Scientist: What stands out on this target's surface is a tryptophan, the only helical residue in a site otherwise made of loops, many of them rich in aspartate. The target is the mini-circle protein from Aeromicrobium, and the binder is a 64-residue minibinder.
Target sequence: MSLPEPHDALTDPAARIVDYLDFFRAEVRRQTGDLPDGLLHQVVVPSGWTIPQLVEHLVHMERRWVVWGFLGEQVPLPDADRDADDRWVTDRPLDVLLDALDEGGRRTADVVDQHGPYERARTGGMFGENDELPTLLGILFHVMQEHARHAGHLDIVRELLDGTTGED
Starting binder sequence: SIKEFIKSLEAEKNPKKANKKAQLYLEKNHPDIYDELYEKFGGQLSKYPEEVIKEAIELLKAAQ

This is the structural model for those sequences.
Amino acid sequence: MSLPEPHDALTDPAARIVDYLDFFRAEVRRQTGDLPDGLLHQVVVPSGWTIPQLVEHLVHMERRWVVWGFLGEQVPLPDADRDADDRWVTDRPLDVLLDALDEGGRRTADVVDQHGPYERARTGGMFGENDELPTLLGILFHVMQEHARHAGHLDIVRELLDGTTGED
Amino acid sequence: SIKEFIKSLEAEKNPKKANKKAQLYLEKNHPDIYDELYEKFGGQLSKYPEEVIKEAIELLKAAQ
Repeated sequence: MSLPEPHDALTDPAARIVDYLDFFRAEVRRQTGDLPDGLLHQVVVPSGWTIPQLVEHLVHMERRWVVWGFLGEQVPLPDADRDADDRWVTDRPLDVLLDALDEGGRRTADVVDQHGPYERARTGGMFGENDELPTLLGILFHVMQEHARHAGHLDIVRELLDGTTGED
Repeated sequence: SIKEFIKSLEAEKNPKKANKKAQLYLEKNHPDIYDELYEKFGGQLSKYPEEVIKEAIELLKAAQ
């Protein structure tokens, strides 16, 4: 299966990362949206997480880095995608999670539209006054690698559940 | 109860786990205390697990 990829002609590195994030979010929705509940909540890896828990993690991860991190806005319970044993958790249905994932993506695109790639993160959230402050571009690289890595995990889990492959 | 929750925090040997338990309990059950801690630590509640636990217990005891 052939996945649509961002255009090679993009020269703005932040805009290129946003296009890749949209690509990976679309892949997450495509690979999860047609699973019946019986398969959706099945655990097939020894570490014990389910597809909705992975999506909850992606939602919180992007919000932590972009809103809590780059913008420095207050985010209550910024790591509530994990319980006290550091395991992924969710109590939200998949359709709510997928909509939250896309909304986080629209927020990231707005931030990239309004800020330069070398602008430093603000304090007040993830970063305190004594921290080295990353650039927006550095944050976007982190967010992109999380999406890419977990899209690969999702592809394997989907194949284990019903034989569907994400790439070839 | 507050007393039972404090006891469970004091029994938890891993300060990162105790910190996470405190954050979850406070945000749900005592959001005013959660907000006070959030402000005191500049949003960095998970970075200072032992300090946050100590302050959470003091504030919970004062709220009894």
How does the starting binder meet that site?

Colleague: Everything here is computed, not measured: the complexes are modelled, and the binding effects are predictions read from those models. The tryptophan is Trp68, and the binder's Tyr38 hydrogen-bonds to it while packing on target Gln74 and Val75. Binder Lys17, Lys20 and Lys47 form salt bridges with target Asp85, Asp79 and Asp131. Binder Leu24, Glu27 and Tyr34 rest on target Leu77, and the side chain of Gln44 hydrogen-bonds to the backbone of target Gly125 and Met126.

Scientist: Step 1 is glutamine 44 to asparagine, in a binder loop. What does it do?

Colleague: The predicted effect is neutral, so the parent sequence stays as it is. Asn44 gives up the bond to Gly125, keeps the one to Met126, and gains packing on Trp68. A plausible reading is that the loss and the gain offset each other.

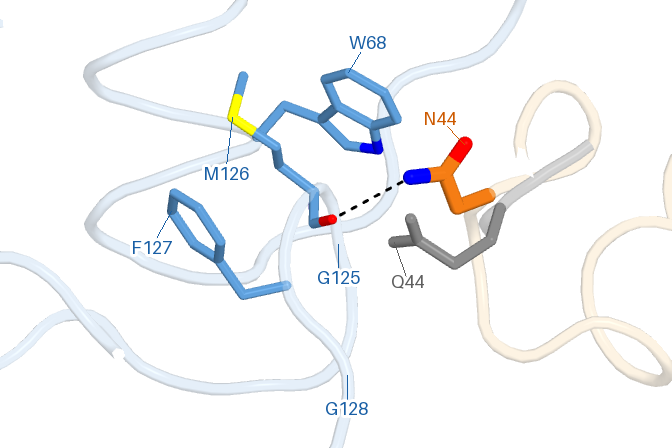
Glutamine 44 to asparagine near target Trp68, Gly125 and Met126, with the old side chain in gray, the new one in orange and the target's residues in blue. Dashes in these pictures mark polar contacts in a single prediction; the text goes by what most predictions agree on, which may be fewer bonds.

Scientist: Step 2 takes glutamine 23 to lysine, on the binder's second helix.

Colleague: This mutation is expected to hurt badly, and the parent sequence is kept. Gln23 only grazes target Leu77, and with Lys23 the model no longer places the interface with confidence. Perhaps a charged side chain gains little beside nonpolar Leu77, but without a reliable pose that stays a guess.

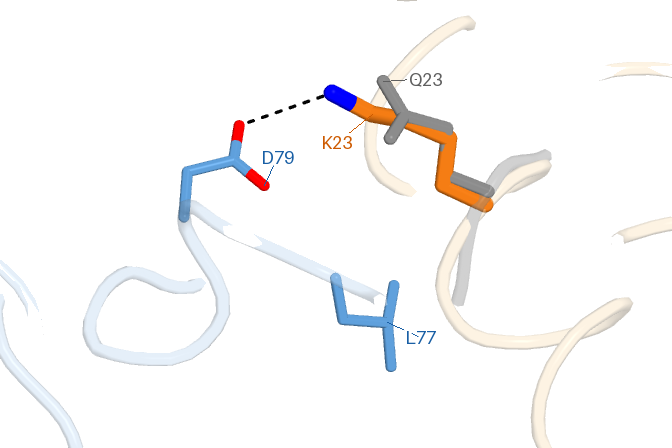
Glutamine 23 to lysine, with target Leu77 and Asp79.

Scientist: Step 3 is glycine 43 to tryptophan, next to Gln44 in the loop.

Colleague: It is predicted to bind far worse, so it is not carried forward. Gly43 lies lightly against target Trp68 and Gly125, and the model finds no dependable placement for Trp43. The likely problem is size: a very large side chain replaces none at all.

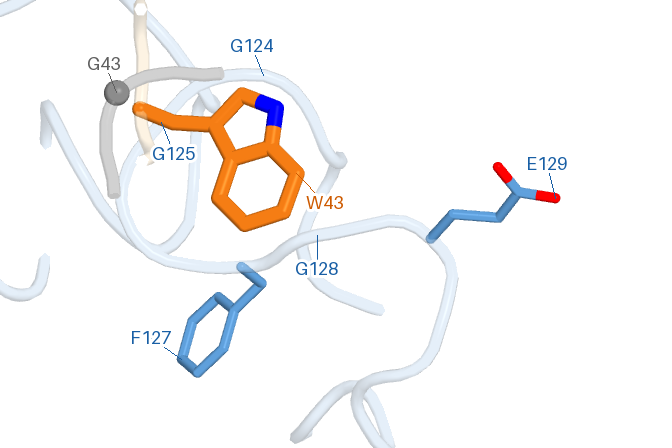
Glycine 43 to tryptophan, with target Gly124, Gly125 and Phe127 among the residues drawn.

Scientist: Step 4 combines glutamate 27 to tyrosine, tyrosine 38 to phenylalanine and serine 46 to glutamine.

Colleague: Together they are predicted to bind better, and all three enter the parent sequence. Tyr27 still packs on target Leu77, as Glu27 does. Phe38 loses the hydrogen bonds to Trp68 and the Val75 backbone, but keeps its packing on Gln74 and Val75 and adds Pro76. Gln46 now packs on Pro78, where Ser46 has only a faint contact with Asp79. The whole pose shifts, and Lys47 loses its salt bridge with Asp131, so the gain can't be assigned to any one mutation.

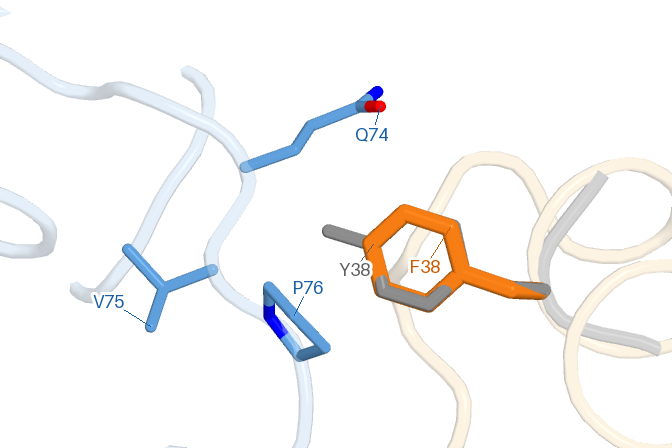
Tyrosine 38 to phenylalanine, with the old binder laid onto the new pose, near target Gln74, Val75 and Pro76.

Scientist: Step 5 is serine 8 to threonine, glutamine 23 to tyrosine and glycine 42 to histidine.

Colleague: The trio is expected to be a stronger binder, and it joins the parent sequence. The clearest change is at Tyr23, which packs on target Leu77 and Asp79 and hydrogen-bonds to Asp79. An aromatic ring with a polar hydroxyl plausibly suits that pair. Position 8 has no steady target contact before or after, and His42 keeps the bond that Gly42 makes to Gln74 through its backbone. The three are not tested apart.

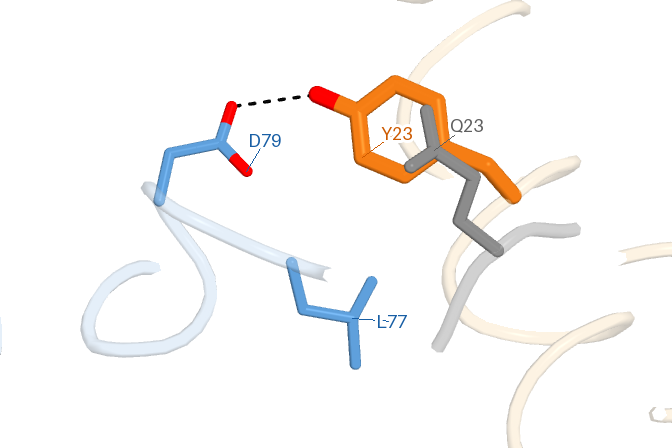
Glutamine 23 to tyrosine, with target Leu77 and Asp79.

Scientist: Step 6 changes glutamine 46 to isoleucine. In the current parent sequence, what does that glutamine touch?

Colleague: It packs on target Trp68, Pro78 and Asp79. The mutation is predicted to bind worse, so Gln46 stays. Ile46 keeps all three contacts, but Phe38 loses Pro76 and Gln44 loses its bond to the Gly125 backbone. One inference is that a purely nonpolar side chain is a poorer neighbour for charged Asp79.

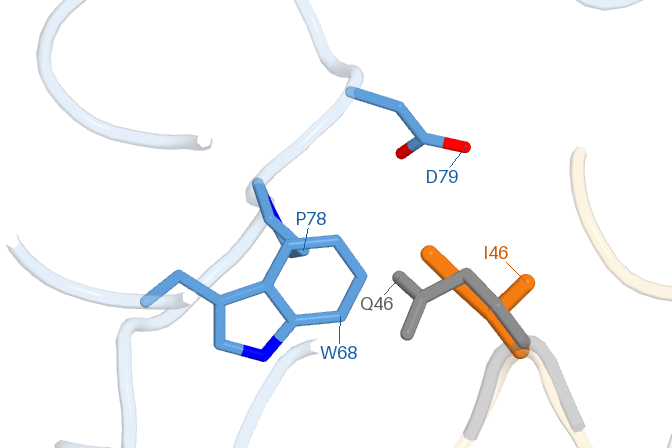
Glutamine 46 to isoleucine, with target Trp68, Pro78 and Asp79.

Scientist: Step 7 is leucine 24 to threonine, on the second helix.

Colleague: The predicted effect is negative, and the parent sequence keeps Leu24. That leucine packs on target Ala80, while Thr24 just brushes Leu77, and binder Tyr34 loses its own packing on Leu77. Threonine is smaller and more polar, which probably suits this nonpolar patch less well.

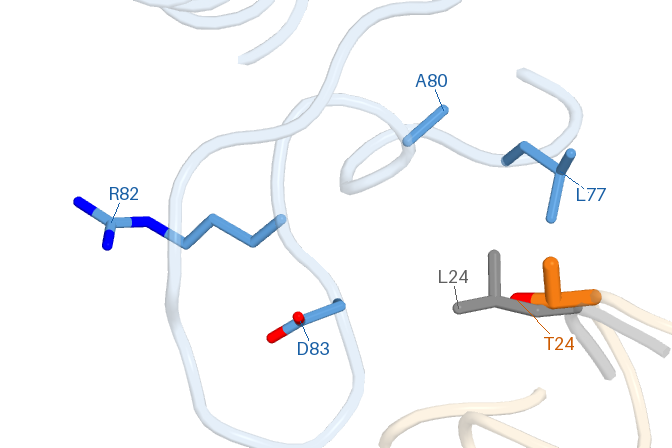
Leucine 24 to threonine, with target Leu77, Ala80 and Asp83 among the residues drawn.

Scientist: Step 8 brings lysine 17 to arginine, tyrosine 27 to serine and glutamine 46 to valine.

Colleague: The combination is expected to hurt badly, and none of it is kept. Arg17 holds the salt bridge with target Asp85 and adds a bond to the Ala84 backbone. Ser27 still touches Leu77, but Val46 loses Asp79. Elsewhere, Tyr23 stops packing on Asp79 and Gln44 loses the Gly125 backbone. Lost polar and packing contacts around Asp79 may contribute, though the step can't say which mutation does the damage.

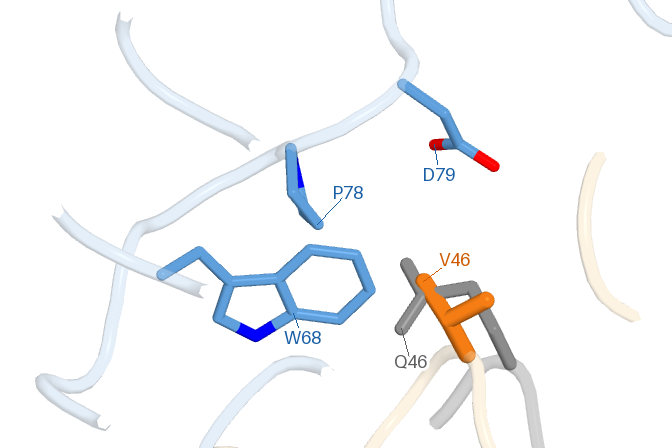
Glutamine 46 to valine, with target Trp68, Pro78 and Asp79.

Scientist: Step 9 has tyrosine 23 to tryptophan, phenylalanine 38 to leucine and histidine 42 to glutamine.

Colleague: This one is predicted to bind far worse, leaving the parent sequence unchanged. The model gives no trustworthy position for any of the new side chains. At stake are Tyr23's contacts with target Leu77 and Asp79, and Phe38's packing on Gln74, Val75 and Pro76. Tryptophan lacks tyrosine's hydroxyl and leucine lacks an aromatic ring, but the blame can't be divided.

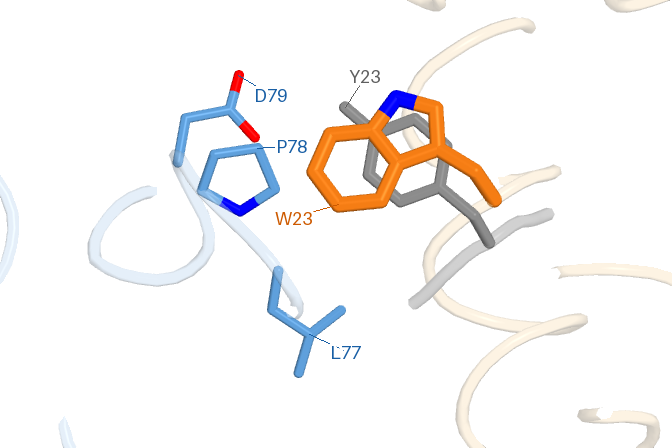
Tyrosine 23 to tryptophan, with target Leu77, Pro78 and Asp79.

Scientist: Step 10 is a single mutation, lysine 20 to tyrosine.

Colleague: It is expected to be a much weaker binder, and Lys20 remains. This lysine makes a salt bridge with target Asp79, hydrogen-bonds to the backbone of Asp79 and Arg82, and packs on Asp79, Asp83 and Ala84. Tyr20 gets no confident placement. The simplest inference is that tyrosine has no positive charge to offer these aspartates.

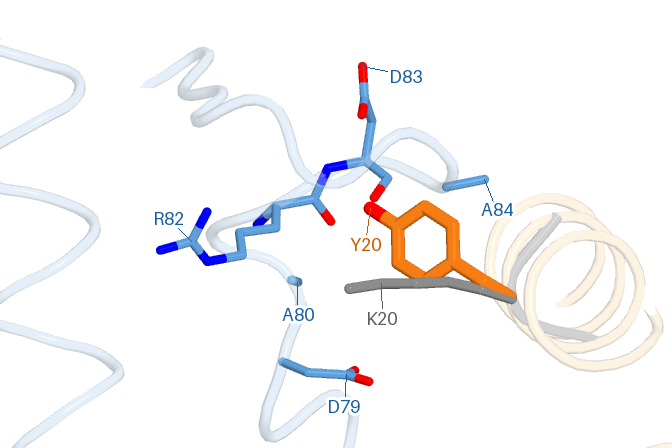
Lysine 20 to tyrosine, with the variant laid onto the earlier design's pose, near target Asp79, Arg82 and Asp83.

Scientist: Step 11 returns phenylalanine 38 to tyrosine, this time alone.

Colleague: The predicted effect is negative, so Phe38 stays. Tyr38 keeps the packing on target Gln74, Val75 and Pro76 and even gains a hydrogen bond to the Val75 backbone, while Leu24 moves from Ala80 to Leu77. Nothing in those contacts explains the decline.

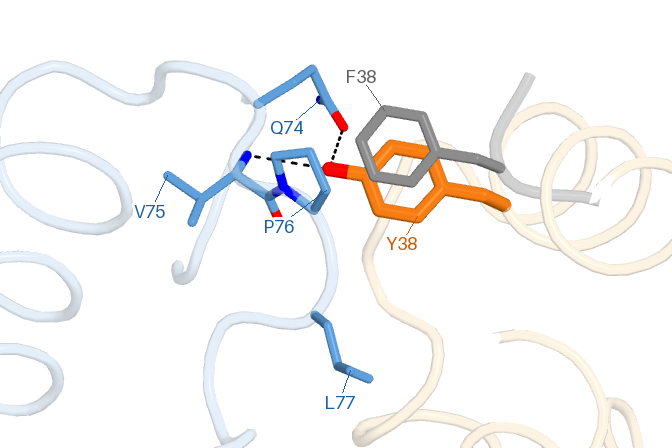
Phenylalanine 38 to tyrosine, with target Gln74, Val75 and Pro76 among the residues drawn.

Scientist: Step 12 is glutamine 46 to histidine.

Colleague: Histidine here is predicted to bind worse, and the parent sequence holds. His46 still packs on target Trp68 but loses Pro78 and Asp79. Being polar and able to touch the tryptophan is apparently not enough if the other contacts go.

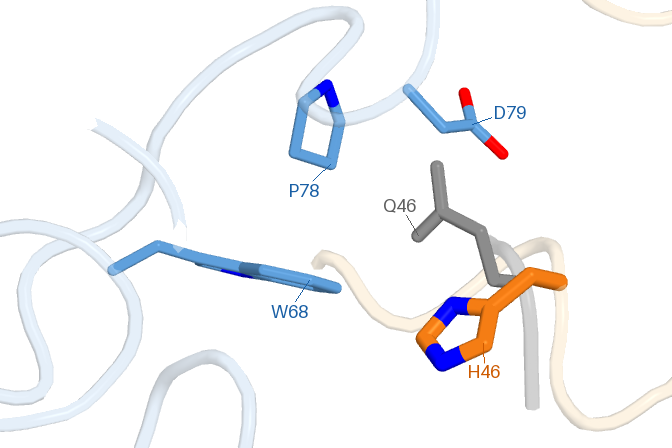
Glutamine 46 to histidine, with target Trp68, Pro78 and Asp79.

Scientist: Step 13 joins leucine 24 to tyrosine, phenylalanine 38 to tryptophan and glutamine 44 to lysine.

Colleague: They are expected to hurt a great deal, and all three are dropped. The parent's contacts here are Leu24 on target Ala80, Phe38 on Gln74, Val75 and Pro76, and Gln44 to the Gly125 backbone. None of the replacements is placed reliably. Two of them are bulkier, which may crowd the interface, but the mutations are not separated.

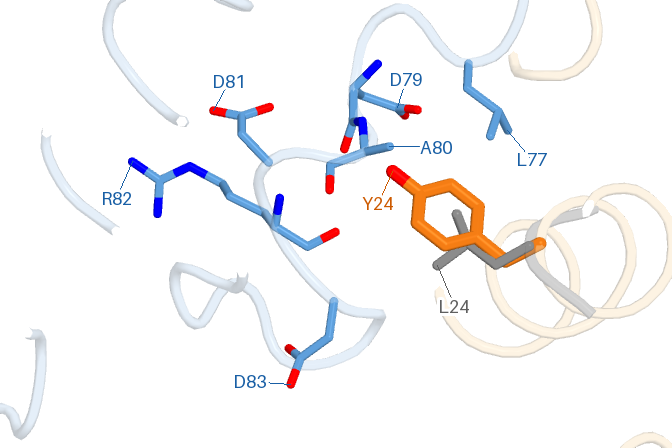
Leucine 24 to tyrosine, with the variant laid onto the earlier design's pose, near target Leu77, Ala80 and Asp83.

Scientist: Step 14 is tyrosine 27 to tryptophan, phenylalanine 38 to tyrosine and lysine 47 to arginine.

Colleague: The set is predicted to bind worse and is not adopted. Trp27 packs on target Pro76 as well as Leu77. Arg47 keeps the salt bridge with Asp131 and adds a bond to the Met126 backbone. Tyr38 gains a bond to the Val75 backbone but loses its packing on that residue. Most of these changes look favourable, so the contacts don't account for the result.

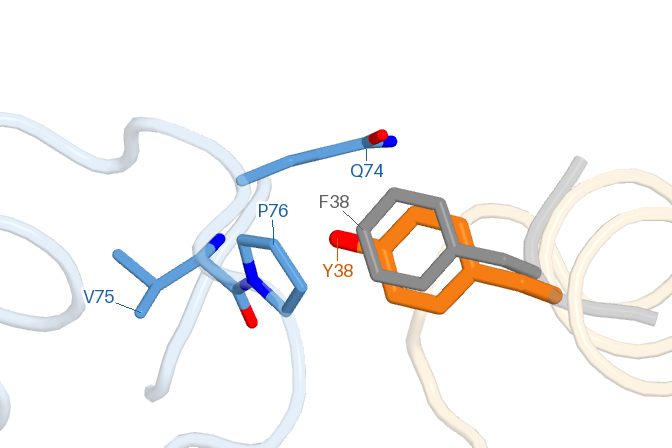
Phenylalanine 38 to tyrosine, with target Gln74, Val75 and Pro76.

Scientist: Step 15 revisits glutamine 44 to asparagine, now in the altered parent sequence.

Colleague: Here it is expected to help, and Asn44 is carried forward. It keeps the hydrogen bond to the target's Gly125 backbone and adds packing on Trp68, although Leu24 loses Ala80. In step 1 the same mutation gives up the Gly125 bond; keeping it this time may be what tips the balance.

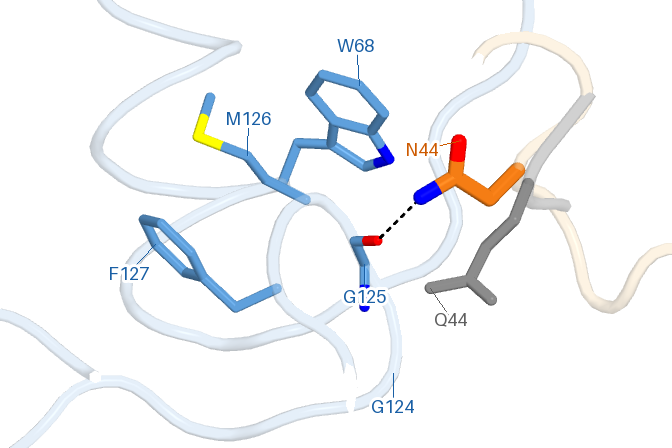
Glutamine 44 to asparagine, with target Trp68, Gly125 and Met126 among the residues drawn.

Scientist: Step 16 groups lysine 20 to phenylalanine, phenylalanine 38 to aspartate and lysine 47 to leucine.

Colleague: This is predicted to be a far weaker binder, and the parent sequence stands. Two lysines that pair with target Asp79 and Asp131 lose their charge, and an acid replaces the ring that packs on Gln74, Val75 and Pro76. Removing positive charge from an acidic site is a likely handicap, but no confident pose or single mutation settles the matter.

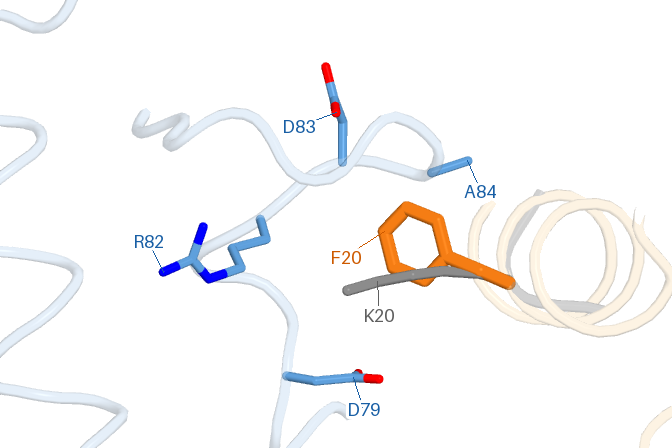
Lysine 20 to phenylalanine, with the variant laid onto the earlier design's pose, near target Asp79, Arg82 and Asp83.

Scientist: Step 17 is isoleucine 53 to leucine, on the fourth helix.

Colleague: It is predicted to bind better, and Leu53 enters the parent sequence. Neither side chain has a steady target contact. Tyr34's hydrogen bond moves from the backbone of target Leu77 to that of Pro76, and Gln46 loses Pro78. Those shifts don't explain the gain.

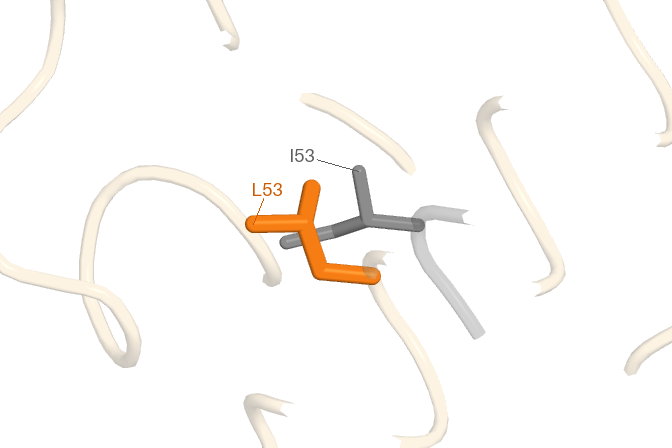
Isoleucine 53 to leucine, with no target residue close enough to be drawn.

Scientist: Step 18 is lysine 20 to phenylalanine, leucine 24 to glutamine and glutamine 46 to glutamate.

Colleague: The predicted effect is strongly negative, and the parent sequence is retained. Lys20 has its salt bridge with target Asp79, Leu24 packs on Leu77 and Asp83, and Gln46 packs on Trp68 and Asp79 and hydrogen-bonds to Asp79. No replacement is placed with confidence. Losing a positive charge and adding a negative one near Asp79 would plausibly cause repulsion, though the shares are unknown.

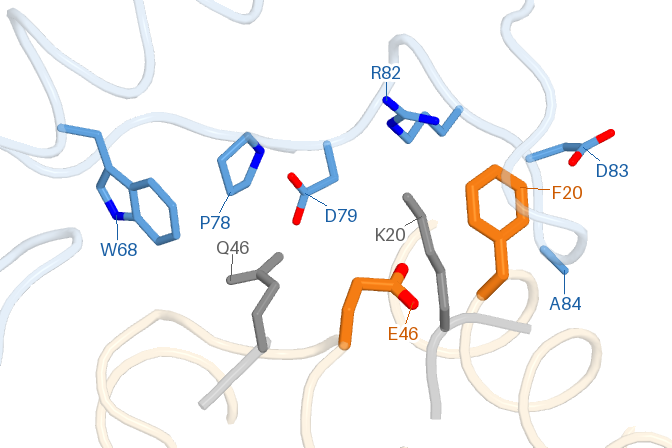
Lysine 20 to phenylalanine and glutamine 46 to glutamate, with target Trp68, Asp79 and Asp83 among the residues drawn.

Scientist: So which sequence comes out best overall?

Colleague: The one from step 17, which is predicted to bind far better than the starting design.
Final binder sequence: SIKEFIKTLEAEKNPKKANKKAYLYLYKNHPDIYDELFEKFHGNLQKYPEEVLKEAIELLKAAQ

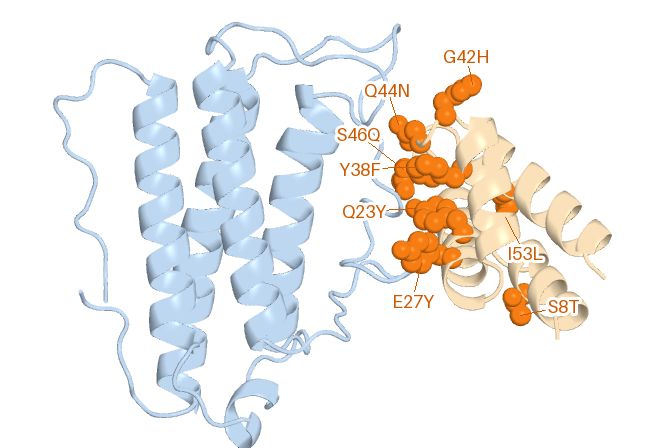
The whole final complex, with the target in pale blue, the binder in pale orange, and the side chains that differ from the start as orange spheres.

Scientist: What, then, does this target want from a binder?

Colleague: The predictions favor positive charge facing the aspartates. Lys20 matters most clearly: tyrosine alone is expected to hurt badly there, and phenylalanine appears only in groups that fare just as poorly. Lys17 and Lys47 pair with Asp85 and Asp131; arginine preserves both pairings, but only within groups predicted to bind worse.

Around Leu77, position 24 favors leucine over threonine, and tyrosine and glutamine fail there only in company. Tyrosine looks suitable at 23 and 27, though both arrive in groups; lysine alone at 23 is strongly disfavored. At 38, phenylalanine is preferred to tyrosine in the later parent sequence, for reasons the contacts don't show.

Near Trp68, position 46 favors glutamine, which is uncharged, polar and able to reach Asp79; isoleucine and histidine each look worse alone. Position 44 suits asparagine once the surrounding interface has changed. Avoid tryptophan at Gly43, and be wary of acidic side chains facing this site, though those are tried only in groups. Leucine 53 is a reminder that a residue away from the target can also shift the prediction.